Our target is a DUF2726 domain-containing protein from Cyanobacteriota.

Target sequence: MSYAYNSEEFDFNSENDFIPNFENGEIINELEMIVMEIVEMILGDRFRYCPQVPLGVICSHSVGWLPNEIWKFWVNSRVDIALMKRGFKASRNAKLVIECQSHYHDSLEAQVRDRKKAKLLEKVGVPLIYVRSVETDRRFYRFYTPDANRDIFYNIINQDGRTELETFLTAIVTL

Starting minibinder: QRITPSGPDAKVLRARAREVITRPSISGPVVEELGELLQAAAPDAEVTIEAVFAVLAEAREEL

Folding the sequences together gives this model.
């Protein structure tokens, strides 16, 4: 029996039939990084954050029939931030999903995709919060529920505001 | 889109904005209240969250 394999298939030298252009990319964008820093500061003693988590992991589905559009959305979508409890014996499921939104989410097409994601997370009982920067005053970040019935504008340079944001987030996670 | 609040309602708006901008965070209902005050002071304008924060930024600079 031979264990030989052809390692030249993963040779990225320009002498092969192609010129590779791989670069080390960014896992998350700037808004996502800022939000993760805020969340780690406020909730990091109790929760671990997981960036870029597939929706199919958070919202599991056993073998069965799904309409093609639902199935394609479910397998191809992801969330920006998922929180799970710290602790070796703690449940490893998502306790909160946080979606960072830019002005690109104002299009009708993006709003439809956002509603689909929100409906699926609601179906499995995972709370969802949106976060959006305030463009006219970049010190402020709006944390809000999908229906916008609960929101808070957090000033990132004012440490006294951390307690109010913690109270807001903790109330939503325990729901 | 620039909103120029005018009249007596603008005075009420600025006073409230000065108080609010000193807070460590701002609740959604307070932003909505400021939006209503801004609408009263600029009846023809489209009042948005960004417009309210422009008013707050002006109030902060006056302190």
């Amino acid at each position: 029996m031979s264990y030989a394999y052809n390692s030249e298939e993963f040779d990225f030298n320009s002498e092969n039939d192609f010129i590779p252009n791989f670069e080390n990319g960014e896992i998350i964008n700037e808004l996502e990084m800022i939000v993760m820093e805020i969340v780690e500061m406020i909730l990091g003693d109790r929760f671990r954050y997981c960036p870029q988590v597939p929706l199919g992991v958070i919202c599991s589905h056993s073998v069965g029939w799904l309409p093609n559009e639902i199935w394609k959305f479910w397998v191809n979508s992801r969330v920006d931030i998922a929180l799970m409890k710290r602790g070796f014996k703690a449940s490893r499921n998502a306790k909160l999903v946080i979606e960072c939104q830019s002005h690109y989410h104002d299009s009708l097409e993006a709003q439809v995709r956002d509603r689909k994601k929100a409906k699926l997370l609601e179906k499995v009982g995972v709370p969802l919060i949106y976060v959006r920067s305030v463009e006219t005053d970049r010190r402020f970040y709006r944390f809000y529920t999908p229906d916008a019935n609960r929101d808070i504008f957090y000033n990132i340079i004012n440490q006294d505001g951390r307690t109010e944001l913690e109270t807001f987030l903790t109330a939503i996670v325990t729901l | 889109q620039r909103i120029t609040p005018s009249g007596p309602d603008a005075k009420v708006l600025r006073a409230r904005a000065r108080e609010v901008i000193t807070r460590p965070s701002i609740s959604g209902p307070v932003v909505e209240e400021l939006g209503e005050l801004l609408q009263a002071a600029a009846p023809d304008a489209e009042v948005t969250i960004e417009a309210v924060f422009a008013v707050l930024a002006e109030a902060r600079e006056e302190l």

Every structure and every statement about binding here comes from computation, with no experimental measurement behind it.

We begin with two substitutions in the binder's third helix, E50->F and F53->V, and the variant ranks far worse than the starting design. E50 hydrogen bonds to the target's loop at E135 and T136, while F53 rests against the target's V134, F140 and F153. Phenylalanine lacks glutamate's polar tip, and valine offers less surface than a ring. The variant cannot be placed reliably, and either change could be responsible.

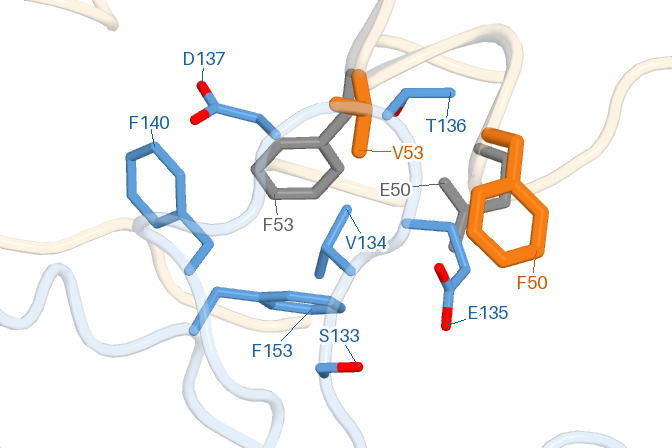
E50->F and F53->V overlaid on the earlier pose near target V134, T136, F140 and F153, with old side chains gray, new ones orange and target residues blue. These views use one predicted model apiece and draw its polar contacts as dashes; the text follows the consensus of the predictions, so the two can differ.

Pairing S25->P with E50->Q also ranks far worse. S25, in the binder's strand, touches target I152 and hydrogen bonds to E164. Proline removes its hydroxyl and suits strands poorly, while glutamine removes the charge at 50. With no dependable model of the complex, we cannot separate these effects.

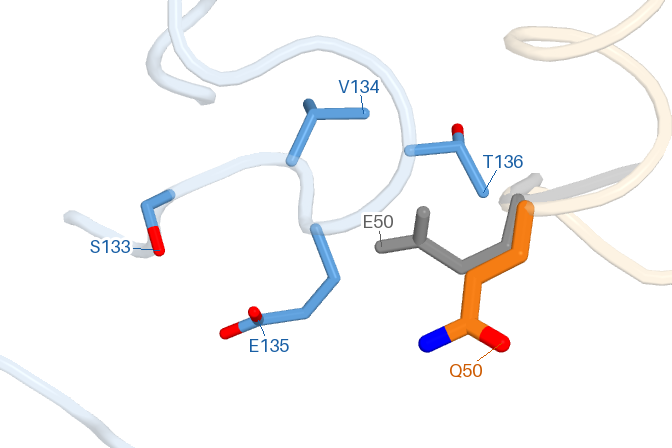
E50->Q overlaid on the earlier pose beside target S133 to T136.

Now take R23->A with G28->N: the result ranks far worse. The binder's loop residue R23 only grazes target N158, but G28, at the start of the second helix, makes a backbone hydrogen bond with target D151. Asparagine could in principle keep that bond, so the contacts leave the now uncertain docking unexplained.

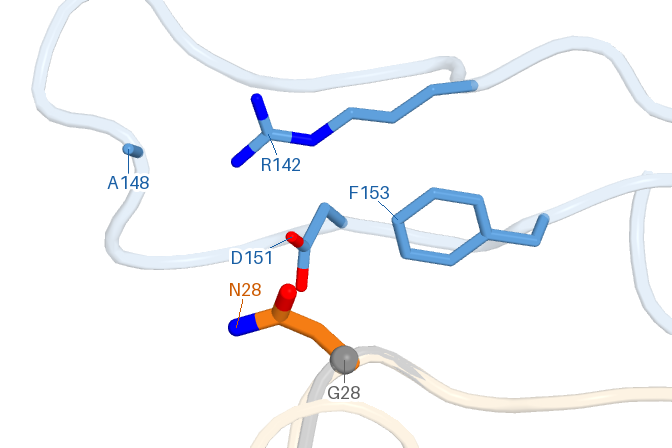
G28->N overlaid on the earlier pose near target R142, D151 and F153.

I26->R, on its own, ranks far worse. This strand residue leans on target F140 and pairs its backbone with F153. A long, charged side chain probably suits those aromatic neighbours badly, and no convincing arrangement emerges.

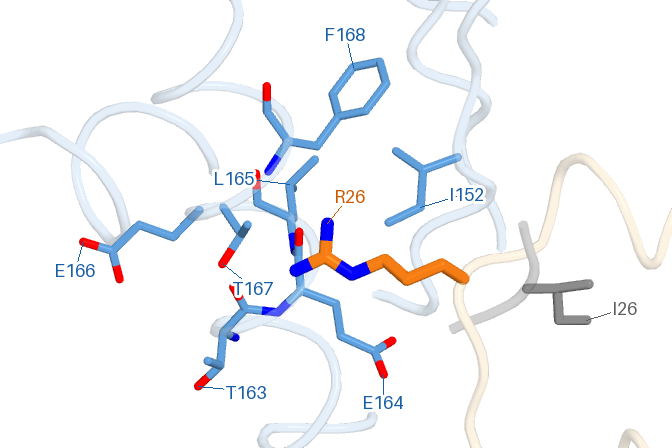
I26->R overlaid on the earlier pose, with target I152 and T163 to F168.

With I26->P and A54->N, the variant ranks worse. The binder moves to a different position, where P26 merely brushes target M41. In the third helix, N54 loses alanine's faint contact with T136. Proline has no backbone NH to donate, which may undo the strand pairing, though its effect is not isolated.

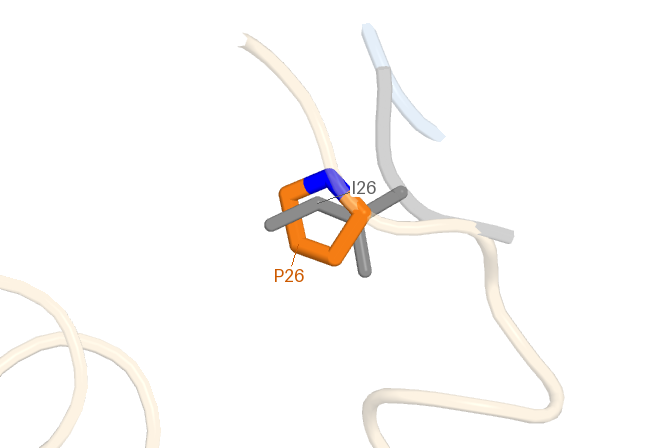
I26->P with the old binder laid onto the new pose, and no target residue near enough to draw.

Next comes I21->A, in the first helix, and it ranks better. Isoleucine lay against target F140, whereas alanine makes no lasting contact. However, the binder's P24 gains a backbone hydrogen bond with N155 and contact with N158. Perhaps the smaller side chain lets the nearby loop settle closer. This becomes the working design, and we carry A21 forward.

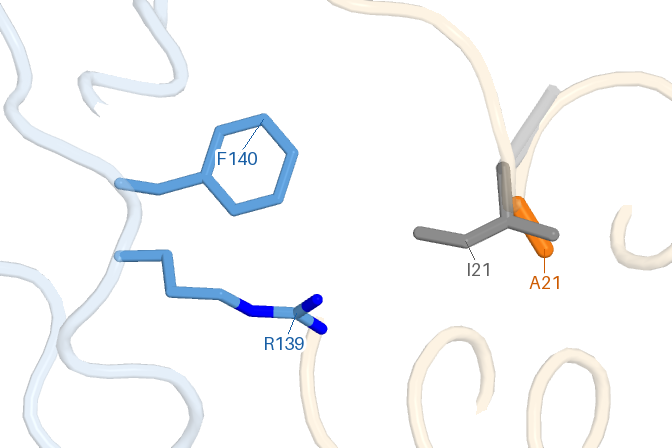
I21->A beside target R139 and F140.

E50->I ranks worse than the working design. Isoleucine keeps the backbone bond and packing with target T136, but gives up glutamate's side-chain bonds to that loop. Elsewhere, the binder's P24 trades N158 and G161 for E164, and S25 leaves I152. A hydrophobic side chain seems a poor replacement for that polar anchor.

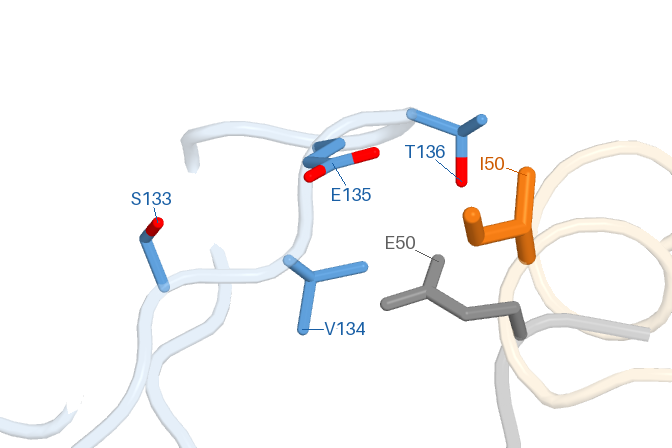
E50->I beside target S133 to T136.

The combination of P24->S and G28->S ranks far worse. Both sites make backbone bonds, to target N155 and D151 respectively, and P24 also nestles against N158, D160 and G161. Serine may loosen the loop that proline stiffens, but the placement is too uncertain to show this, and position 28 may contribute.

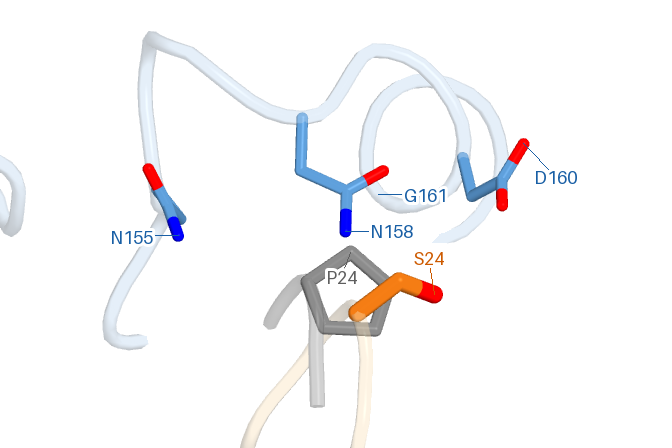
P24->S overlaid on the earlier pose near target N155, N158, D160 and G161.

What about V31->F with E50->D? It ranks worse. In the second helix, F31 touches target F153 just as valine did. D50 still hydrogen bonds to T136, but loses the bonds to the loop's backbone and puts its negative charge near E135. The binder's F53 gains contact with target D137, while R60 loses its salt bridge to that residue. Aspartate may simply be too short, although V31->F could share the cost.

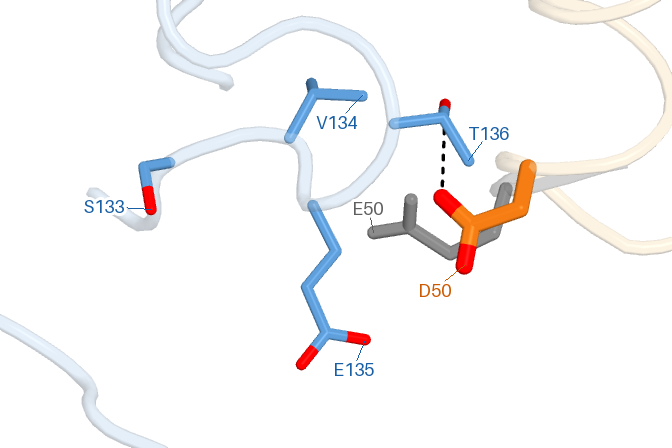
E50->D beside target S133 to T136.

A lone P24->R ranks far worse, with no trustworthy docking. Arginine might look attractive near the target's acidic D160, but it sacrifices the compact ring that sat there and probably helped position the backbone for N155.

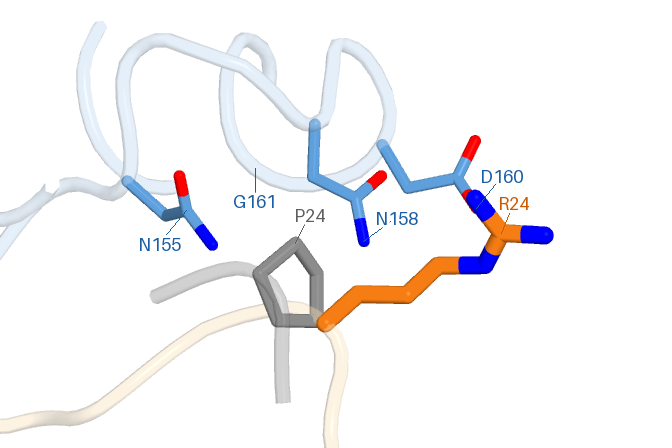
P24->R overlaid on the earlier pose near target N155, N158, D160 and G161.

For I26->L, the ranking is far worse. Leucine is as large and hydrophobic as the isoleucine that met target F140, yet the binder's position becomes uncertain. Hydrophobicity alone is apparently insufficient, and shape or strand preference may matter.

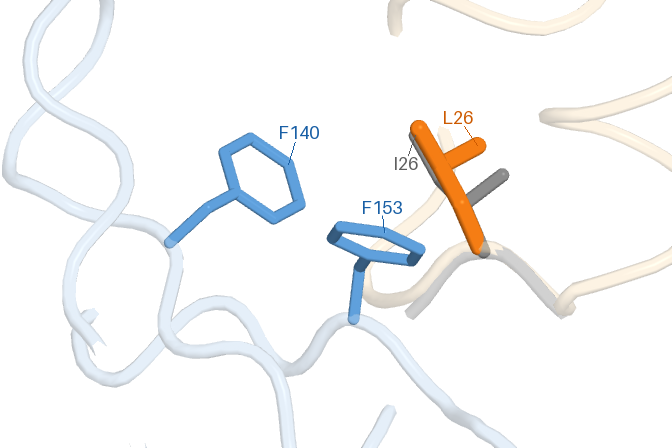
I26->L overlaid on the earlier pose near target F140 and F153.

Putting in F53->R gives a variant that ranks far worse, again without a reliable complex. The ring occupied a hydrophobic patch formed by target V134, F140 and F153, where a positive charge is likely to be costly.

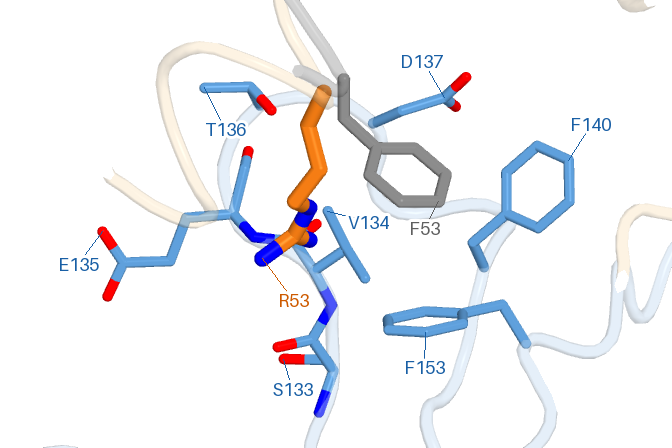
F53->R overlaid on the earlier pose near target V134, F140 and F153.

Together, E50->H and R60->K rank far worse. Histidine cannot readily copy glutamate's bonds to the target loop. Further along the third helix, R60 forms a salt bridge with target D137 while lying near the positive R139, and lysine keeps its charge. That makes position 50 the likelier cause, but no firm model confirms it.

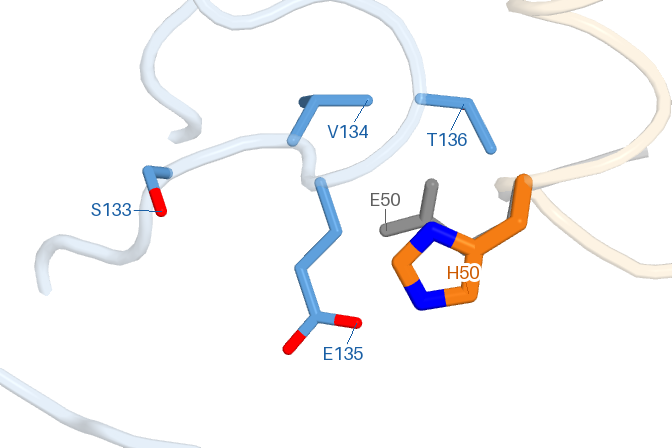
E50->H beside target S133 to T136.

We try P24->N, which ranks far worse and leaves the docking unresolved. Asparagine could offer hydrogen bonds to the polar surface around target N155 and D160. As with arginine, though, losing proline's constrained shape seems to matter more.

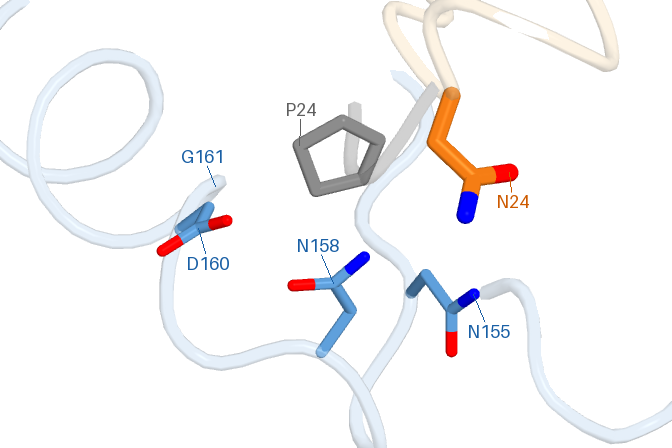
P24->N overlaid on the earlier pose near target N155, N158, D160 and G161.

The strand substitution S27->N ranks far worse. Serine only skims target D151, so its contacts do not explain why the variant has no dependable placement.

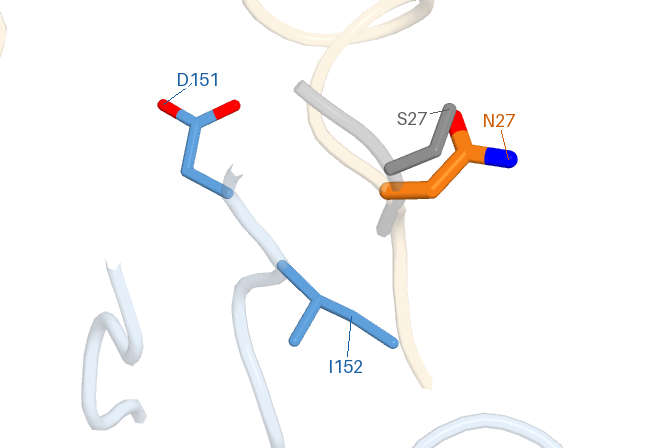
S27->N overlaid on the earlier pose near target D151 and I152.

Combine I26->F with G28->L, and the variant ranks far better. F26 keeps the contact with target F140 and the backbone pairing with F153, and now packs against F153 too. L28 keeps its backbone bond to D151 while adding packing against D151 and F153. The binder's P24 lets go of N158 and G161, and S25 of I152. Fuller coverage of the aromatic patch plausibly outweighs those losses, though neither substitution can be credited alone. Both join A21 in the working design.

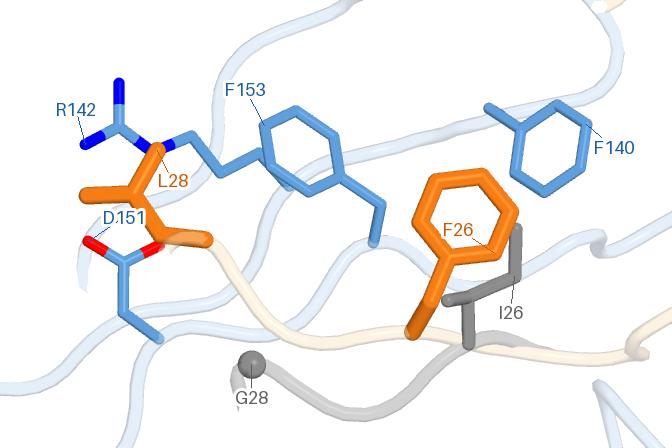
I26->F and G28->L with target F140, R142, D151 and F153.

From there, P24->R with F26->Y ranks far worse, and the complex is poorly defined. Arginine replaces the proline by target N155 and D160, while tyrosine adds a hydroxyl to the ring against F140 and F153. Since P24->R was damaging by itself earlier, we learn little about tyrosine.

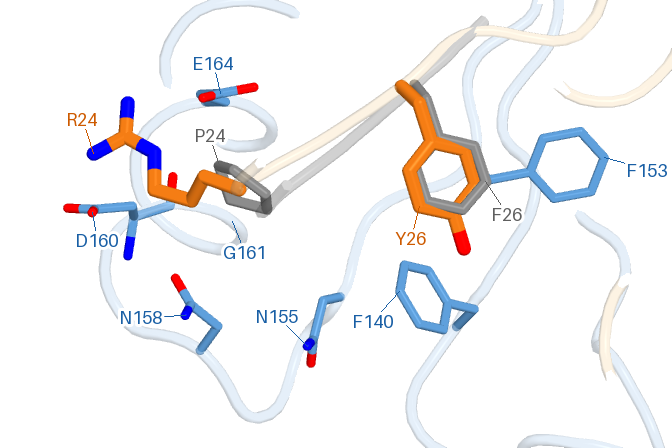
P24->R and F26->Y overlaid on the earlier pose near target F140, F153, N155 and D160.

E50->M ranks far worse as well. Like isoleucine, methionine retains the backbone bond and packing with target T136 but loses the side-chain hydrogen bonds. Length without a polar tip appears not to be enough.

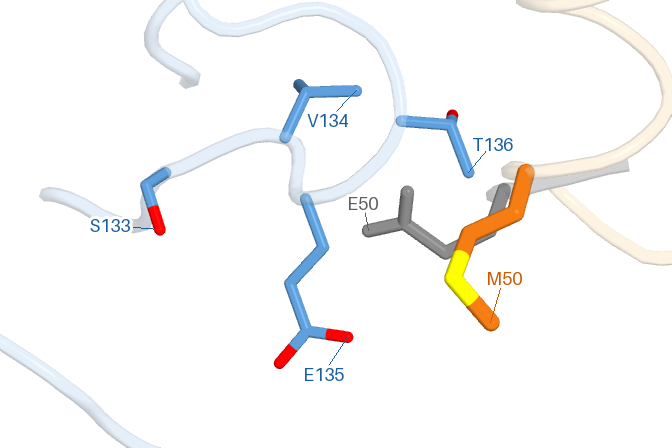
E50->M beside target S133 to T136.

The best design overall therefore carries I21->A, I26->F and G28->L. It ranks far better than the start, and its interface is predicted with confidence.

Final sequence: QRITPSGPDAKVLRARAREVATRPSFSLPVVEELGELLQAAAPDAEVTIEAVFAVLAEAREEL

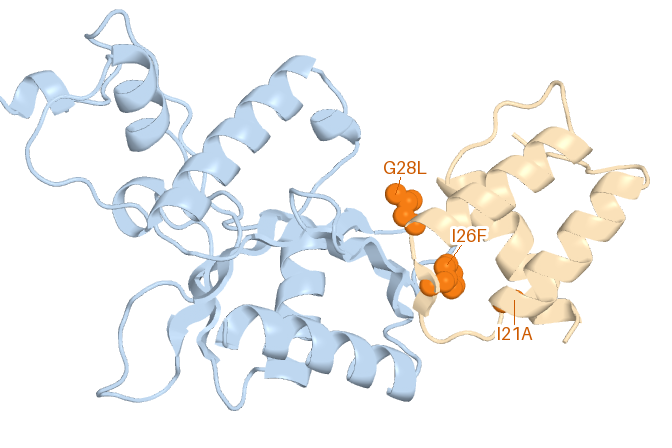
The final complex, with the target pale blue, the binder pale orange and the changed side chains as orange spheres.

So what does this target want? The predictions favor hydrophobic coverage of its V134, F140 and F153. The binder supplies this with phenylalanines at 26 and 53 and leucine at 28, supported by V31 and I49. Around that patch, they favor backbone hydrogen bonds from binder positions 24, 26 and 28 to target N155, F153 and D151, with S25 bonding to E164. Position 24 does best as proline, position 50 as a glutamate that reaches the target's E135 and T136, and position 21 as a small alanine.

The predictions argue against arginine at 24, 26 or 53, asparagine at 24 or 27, leucine at 26, and hydrophobic replacements for E50. Even a conservative substitution, or one at a residue that hardly meets the target, can sharply weaken predicted binding.